Interviewer: The target is the DNA-binding domain of a LexA repressor protein from Eubacteriales: MSDGRLSKKELAVVTGIVGFLHENGFPPTVRELCGLLGYSSTSTVHRYLKRLSENGVISYEPTKPRTLVFHGFID

The starting binder is a nanobody, numbered sequentially along its chain: DVQLVESGGGLVHPGGSLRLSCAASGRTFDLEATGWFRQAPGKDREFVAAIVLELDLTYYADSVQGRFTISRDNDKNSVYLQMNSLKPEDTAVYYCAAAVNPLRVRRPERYDYWGRGTQVTVSS

Predicted complex (target, then binder):
Amino acid sequence: MSDGRLSKKELAVVTGIVGFLHENGFPPTVRELCGLLGYSSTSTVHRYLKRLSENGVISYEPTKPRTLVFHGFID
Amino acid sequence: DVQLVESGGGLVHPGGSLRLSCAASGRTFDLEATGWFRQAPGKDREFVAAIVLELDLTYYADSVQGRFTISRDNDKNSVYLQMNSLKPEDTAVYYCAAAVNPLRVRRPERYDYWGRGTQVTVSS
């Protein structure tokens, strides 16, 4: 498991995920996260999601929409 | 370049309350998490509570869930631990800790800065 540090940008992605979950009751798609975060490319968001997943903050299935699960920061 | 100072410890009877404070000074801009840990004599240091500052996400050890509340000031320079319904088992030195990275907040080795500790004693 990677024990890397999270950047401010990766934390902003978490804010977008958590906020969307609270407002809607279901996880965002990658495209919806792009819109929320102001990115023009889904590849940038996929890179952040991959890093967050490697650190155990989320899990998701990259090819299927709305599969994000937020696990938090405890473990 | 960050200093943490705990205050608010003391002696209370079982069922009582205390509010611990952790004041951070210095280069605090990069801090992303603050945690409270405690160590009783002859025991390992254990996780009590943590807050991920930017997100206001809070985490608690099972033994304190529902009794303790972690919170912060608007400027994020002070973090508090409200301890209610205190038990003799809560007797320990309580340490404030801060980290630039919020991963694995229950792990003490993830914290970059530590206070000196404040004693909490719950006794009749």

Where do they meet?

Designer: On the target's helical residues K8, L11, V14, T15 and N55, and on loops around R5, L6 and F70 to D75. All structures and binding effects here come from computation, not experiment. Each mutant is compared with the reference, the best design so far.

Interviewer: In CDR1, E32 forms a salt bridge with target K8 and touches L11. Is complex formation favoured or disfavoured by E32→Q?

Designer: Favoured, in the prediction, so this becomes the reference. Glutamine gives up those contacts to lie against target R5 and L6, hydrogen-bonding to the L6 backbone, while binder E54 and L55 take over L11. The neutral amide probably suits this backbone because it can donate hydrogen bonds as well as accept them.

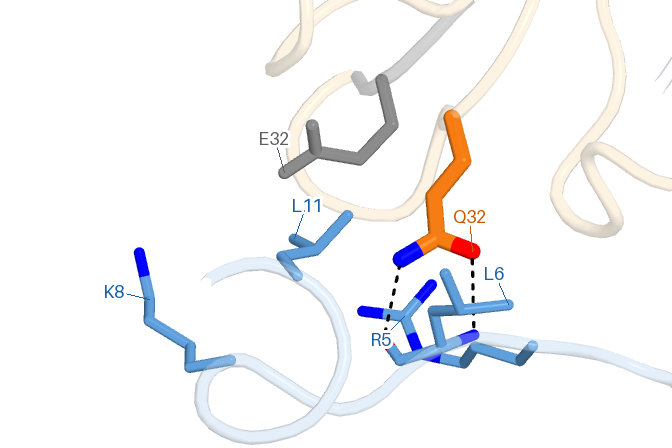
E32→Q near target R5, L6, K8 and L11, with the old side chain gray, the new one orange and target residues blue. The close-ups each come from a single predicted structure, whose polar contacts are dashed; the discussion ignores those that don't recur across predictions.

Interviewer: L103 in CDR3 rests on target N55 and F73. Which binds more tightly, L103→G or the reference?

Designer: The reference, by a wide predicted margin. The mutant has no reliable modelled placement. Glycine presumably both removes a hydrophobic contact and loosens the loop.

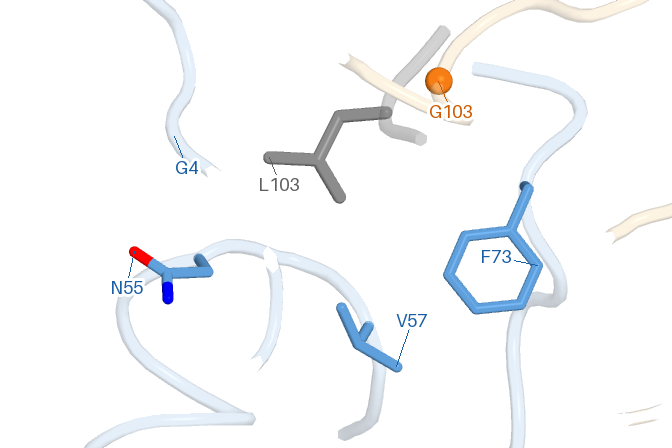
L103→G with target G4, N55, V57 and F73.

Interviewer: Y59 in CDR2 touches target F73 and I74 and hydrogen-bonds to the F73 backbone. Does Y59→H affect binding?

Designer: It seems to: predicted binding weakens. Histidine keeps those contacts and adds target G72, so the contacts alone don't explain it. The smaller, more polar ring may cover this hydrophobic patch less well.

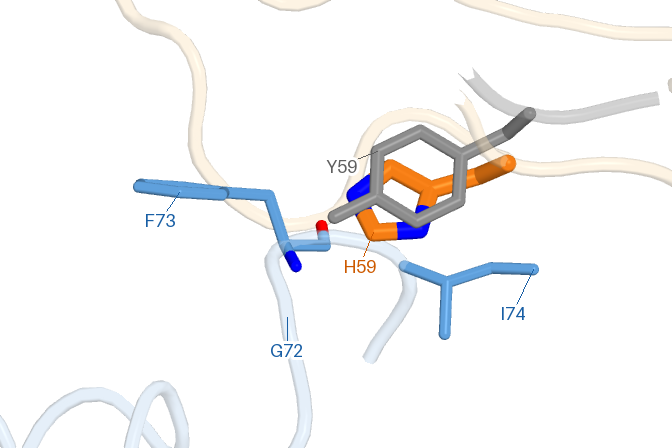
Y59→H with target G72, F73 and I74.

Interviewer: R110 in CDR3 has no lasting contact with the target. Is R110→F bad news for binding?

Designer: Yes, very bad in the prediction. Phenylalanine makes no lasting contact either, but binder Q32 shifts from packing on target R5 and L6 to L11. The effect may be indirect, through the shape or charge of CDR3.

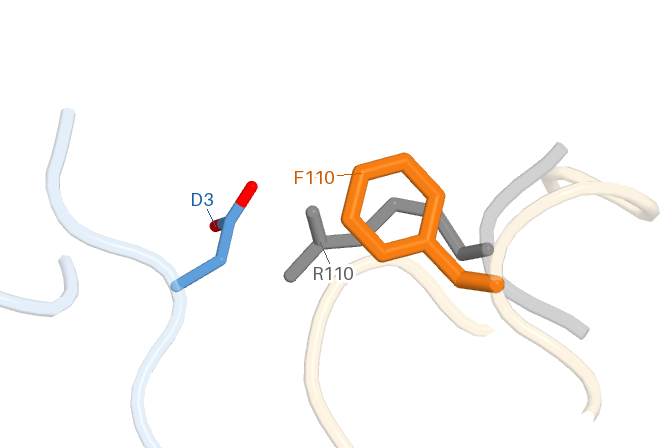
R110→F with target D3.

Interviewer: L57 in CDR2 lies against target F70 and F73. Does L57→Y favour or disfavour the complex?

Designer: It strongly disfavours it in the model, which finds no convincing arrangement. A large, rigid ring may fit between those phenylalanines less easily than leucine.

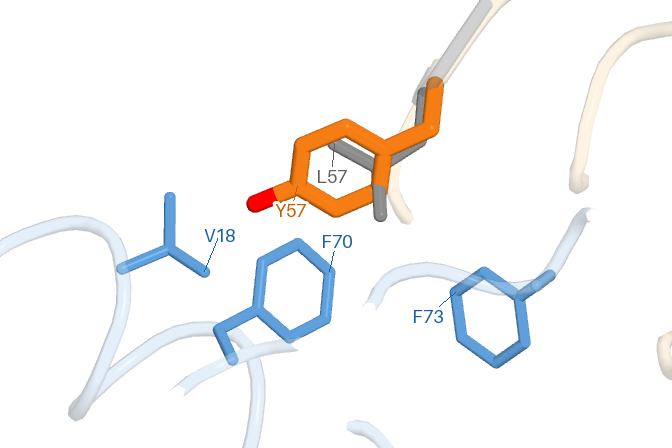
L57→Y with target V18, F70 and F73.

Interviewer: R106 in CDR3 touches target I74 and forms a salt bridge with D75. How does R106→Y compare with the reference?

Designer: The reference is expected to bind far more tightly, and the mutant's position on the target is uncertain. Tyrosine cannot supply a positive charge opposite D75, which is the likely cost.

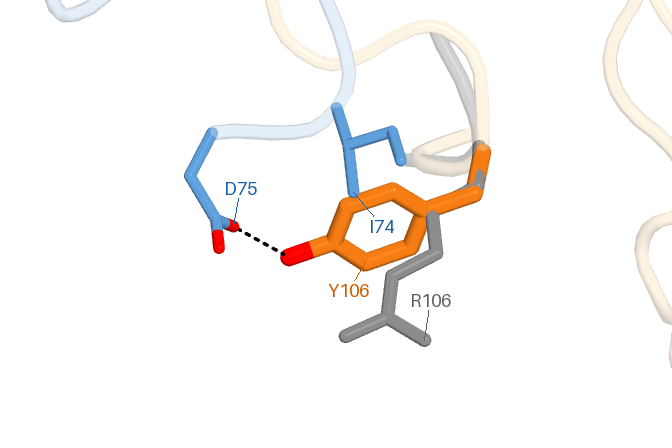
R106→Y with target I74 and D75.

Interviewer: Back to binder L57, on target F70 and F73. Tell me whether L57→D affects binding.

Designer: It appears to weaken it, computationally. Aspartate keeps F70 but loses F73, and binder Q32 loses its hydrogen bond to target L6. A short, charged side chain is probably a poor partner for aromatic rings.

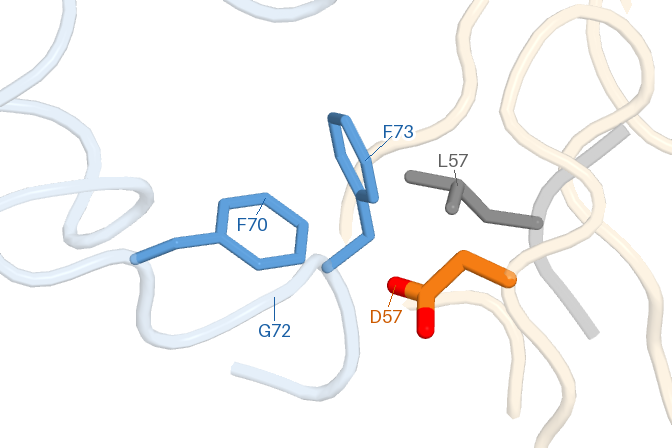
L57→D with target F70, G72 and F73.

Interviewer: R104 in CDR3 pairs backbone to backbone with target F73 and rests on D75. Would R104→W be bad news?

Designer: Yes, the predicted loss is large. Tryptophan keeps both contacts and adds target I74, and binder R107 gains a salt bridge to D75, yet Q32 stops packing on target R5 and L6. The cause is unclear, though a bulky neutral ring may suit the acidic surroundings less than arginine.

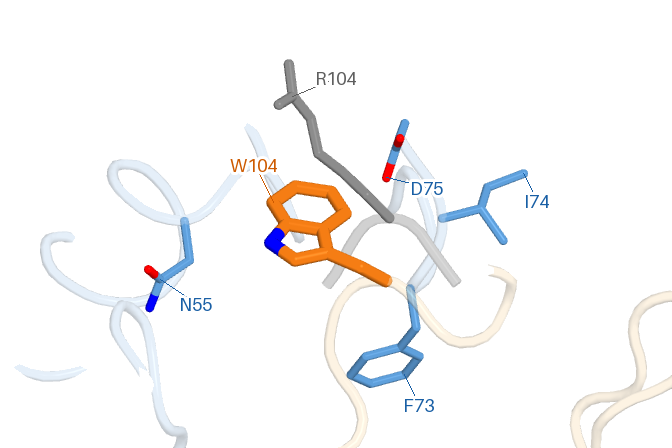
R104→W with target N55, F73, I74 and D75.

Interviewer: Its neighbour V105 also pairs with the target's F73 backbone, and touches F73 and I74. Is the complex favoured by V105→I?

Designer: It is predicted to be disfavoured. Isoleucine keeps the hydrogen bond and the F73 packing but loses I74. There may be little room for an extra carbon where the backbones run so close.

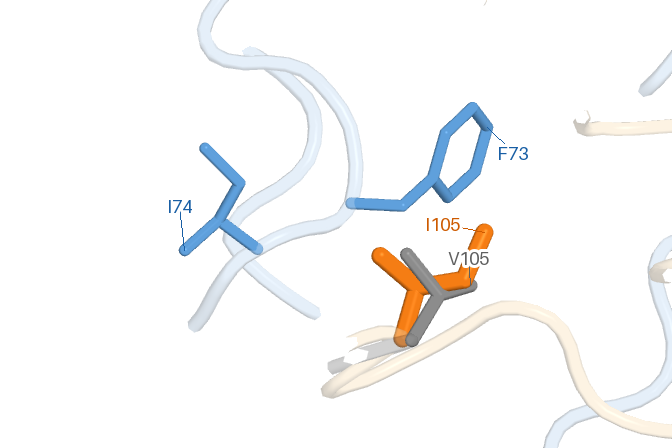
V105→I with target F73 and I74.

Interviewer: N101 in CDR3 touches target D3 and G4 and hydrogen-bonds to the D3 backbone. Which binds more tightly, N101→S or the reference?

Designer: The mutant, by a large computed margin, so it becomes the reference, carrying Q32 along. Serine leaves D3, packs on G4 and hydrogen-bonds to the G4 backbone instead. Its short hydroxyl side chain plausibly lets the target's N-terminal stretch settle more comfortably against the loop.

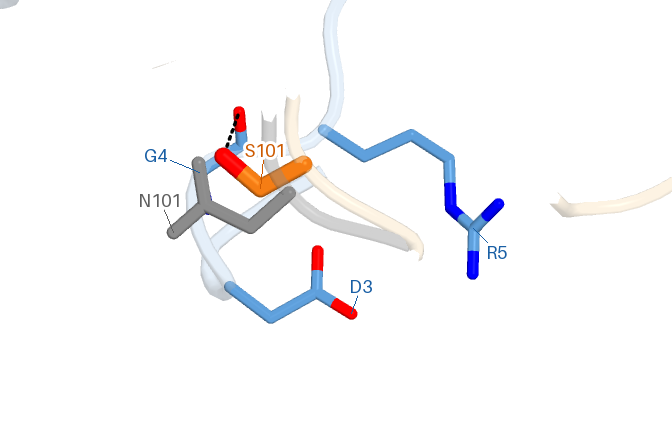
N101→S with target D3, G4 and R5.

Interviewer: In this reference, binder R110 just grazes target D3. Does R110→F affect binding here?

Designer: It seems to: predicted binding again falls steeply. Phenylalanine finds no stable contact, and binder D30 loses a salt bridge with target R5. Direct contacts explain little in either background, which suggests a supporting role for this arginine.

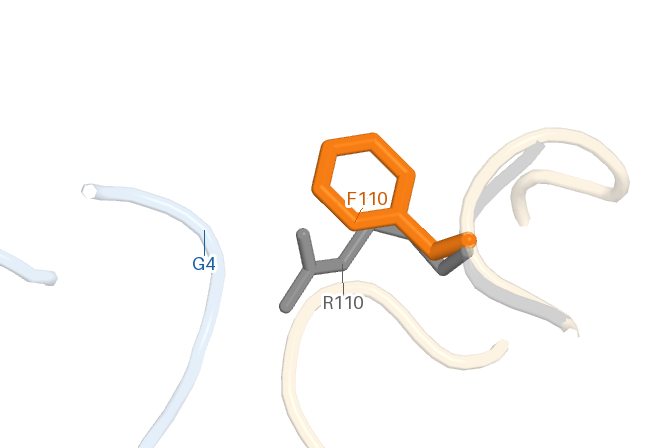
R110→F with target G4, the old binder laid onto the new pose.

Interviewer: Binder V105 now contacts only target F73, by packing and backbone pairing. Is V105→I bad news alongside S101?

Designer: Yes, modelled binding is weaker. The hydrogen bond survives, but the F73 packing goes. In both backgrounds the larger side chain loses contact, consistent with a space that fits valine better.

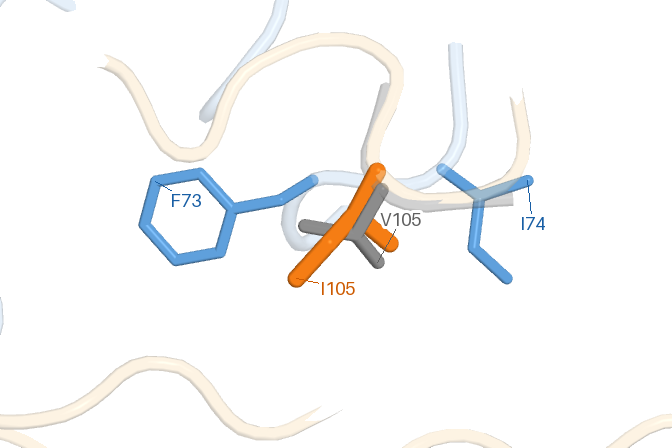
V105→I with target F73 and I74.

Interviewer: E54 in CDR2 forms a salt bridge with target K8. Is complex formation favoured or disfavoured by E54→I?

Designer: Heavily disfavoured, the prediction says. Isoleucine reaches target L11, V14, T15 and F73, but the salt bridge is gone, binder L55 leaves L11, and CDR1 loses some of its hold on target R5. The added hydrophobic contact apparently cannot make up for the lost charge pair and shifted fit.

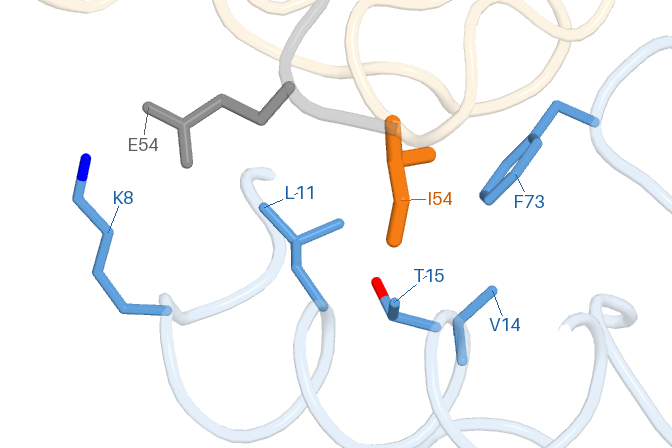
E54→I with target K8, L11, V14, T15 and F73.

Interviewer: F29 in CDR1 makes no persistent target contact. Which binds more tightly, F29→D or the reference?

Designer: Neither; they look about equivalent in the model, and the reference stays. Aspartate doesn't engage the target either, which probably explains why so different a side chain matters so little.

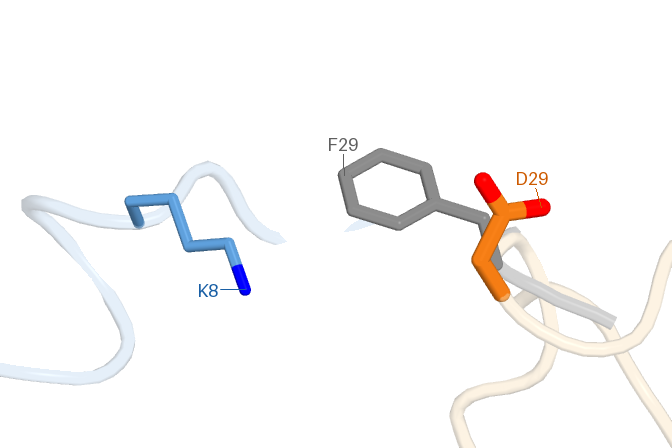
F29→D with target K8.

Interviewer: Binder L57 still sits on target F70 and F73. With S101 present, does L57→Y affect binding?

Designer: It seems to: predicted binding weakens. This time there is a defined pose, with tyrosine keeping both phenylalanines and reaching target V14 and V18, while binder D30 loses its salt bridge to target R5. The ring can be accommodated, then, but perhaps at a cost to the fit elsewhere.

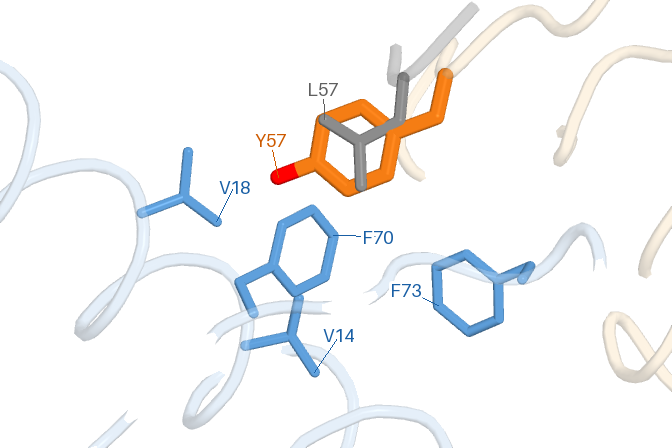
L57→Y with target V14, V18, F70 and F73.

Interviewer: V100 in CDR3 only brushes target D3 and R5. Is V100→T bad news?

Designer: No, neither good nor bad in the prediction, so valine stays. Threonine is similar in shape and still brushes R5, so this marginal position probably tolerates a hydroxyl. Binder D30 loses its R5 salt bridge here too, so that loss alone is unlikely to explain the earlier setbacks.

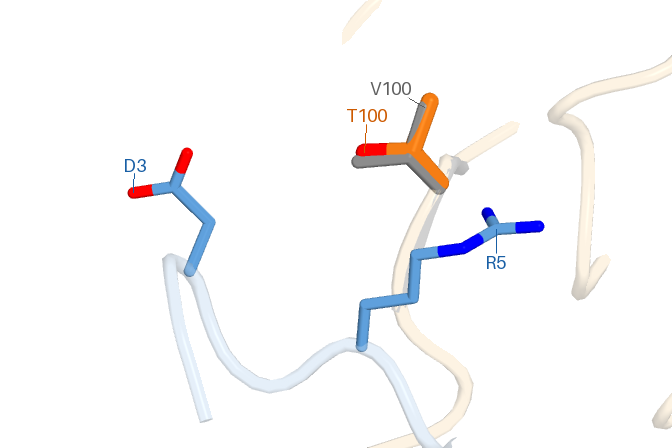
V100→T with target D3 and R5.

Interviewer: Which design comes out best overall?

Designer: The one with the substitutions E32→Q and N101→S. It has a confidently modelled interface and is predicted to bind far better than the start.

Its sequence is: DVQLVESGGGLVHPGGSLRLSCAASGRTFDLQATGWFRQAPGKDREFVAAIVLELDLTYYADSVQGRFTISRDNDKNSVYLQMNSLKPEDTAVYYCAAAVSPLRVRRPERYDYWGRGTQVTVSS

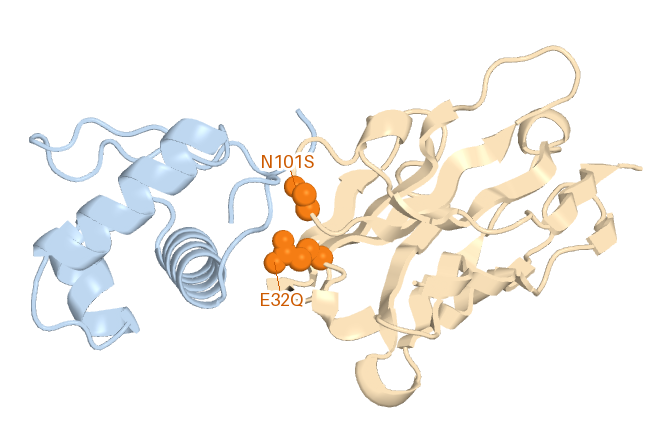
The final complex, with the target pale blue, the binder pale orange and the side chains that differ from the start as orange spheres.

Interviewer: So what does this target want from a binder?

Designer: The predictions favour a close hydrophobic fit around target F73. Binder V52, L55, L57, Y59, P102, L103 and V105 all pack on it, while Y59, R104 and V105 hydrogen-bond to its backbone. Among the side chains tried, they prefer leucine at 57 and 103, tyrosine at 59 and valine at 105.

Along the target's N-terminal stretch, they favour neutral polar groups that bond to backbone: glutamine at binder 32 for L6, and a small serine at 101 for G4. They also favour complementary charges, with binder E54 opposite target K8 and binder R104 and R106 beside target D75, and keeping binder R110 despite its slight contact.

They argue against replacing those charged residues with hydrophobic or aromatic ones, stripping the side chain from 103, putting a charge at 57, or enlarging 57 or 105. Touching more of the target is no guarantee of better predicted binding.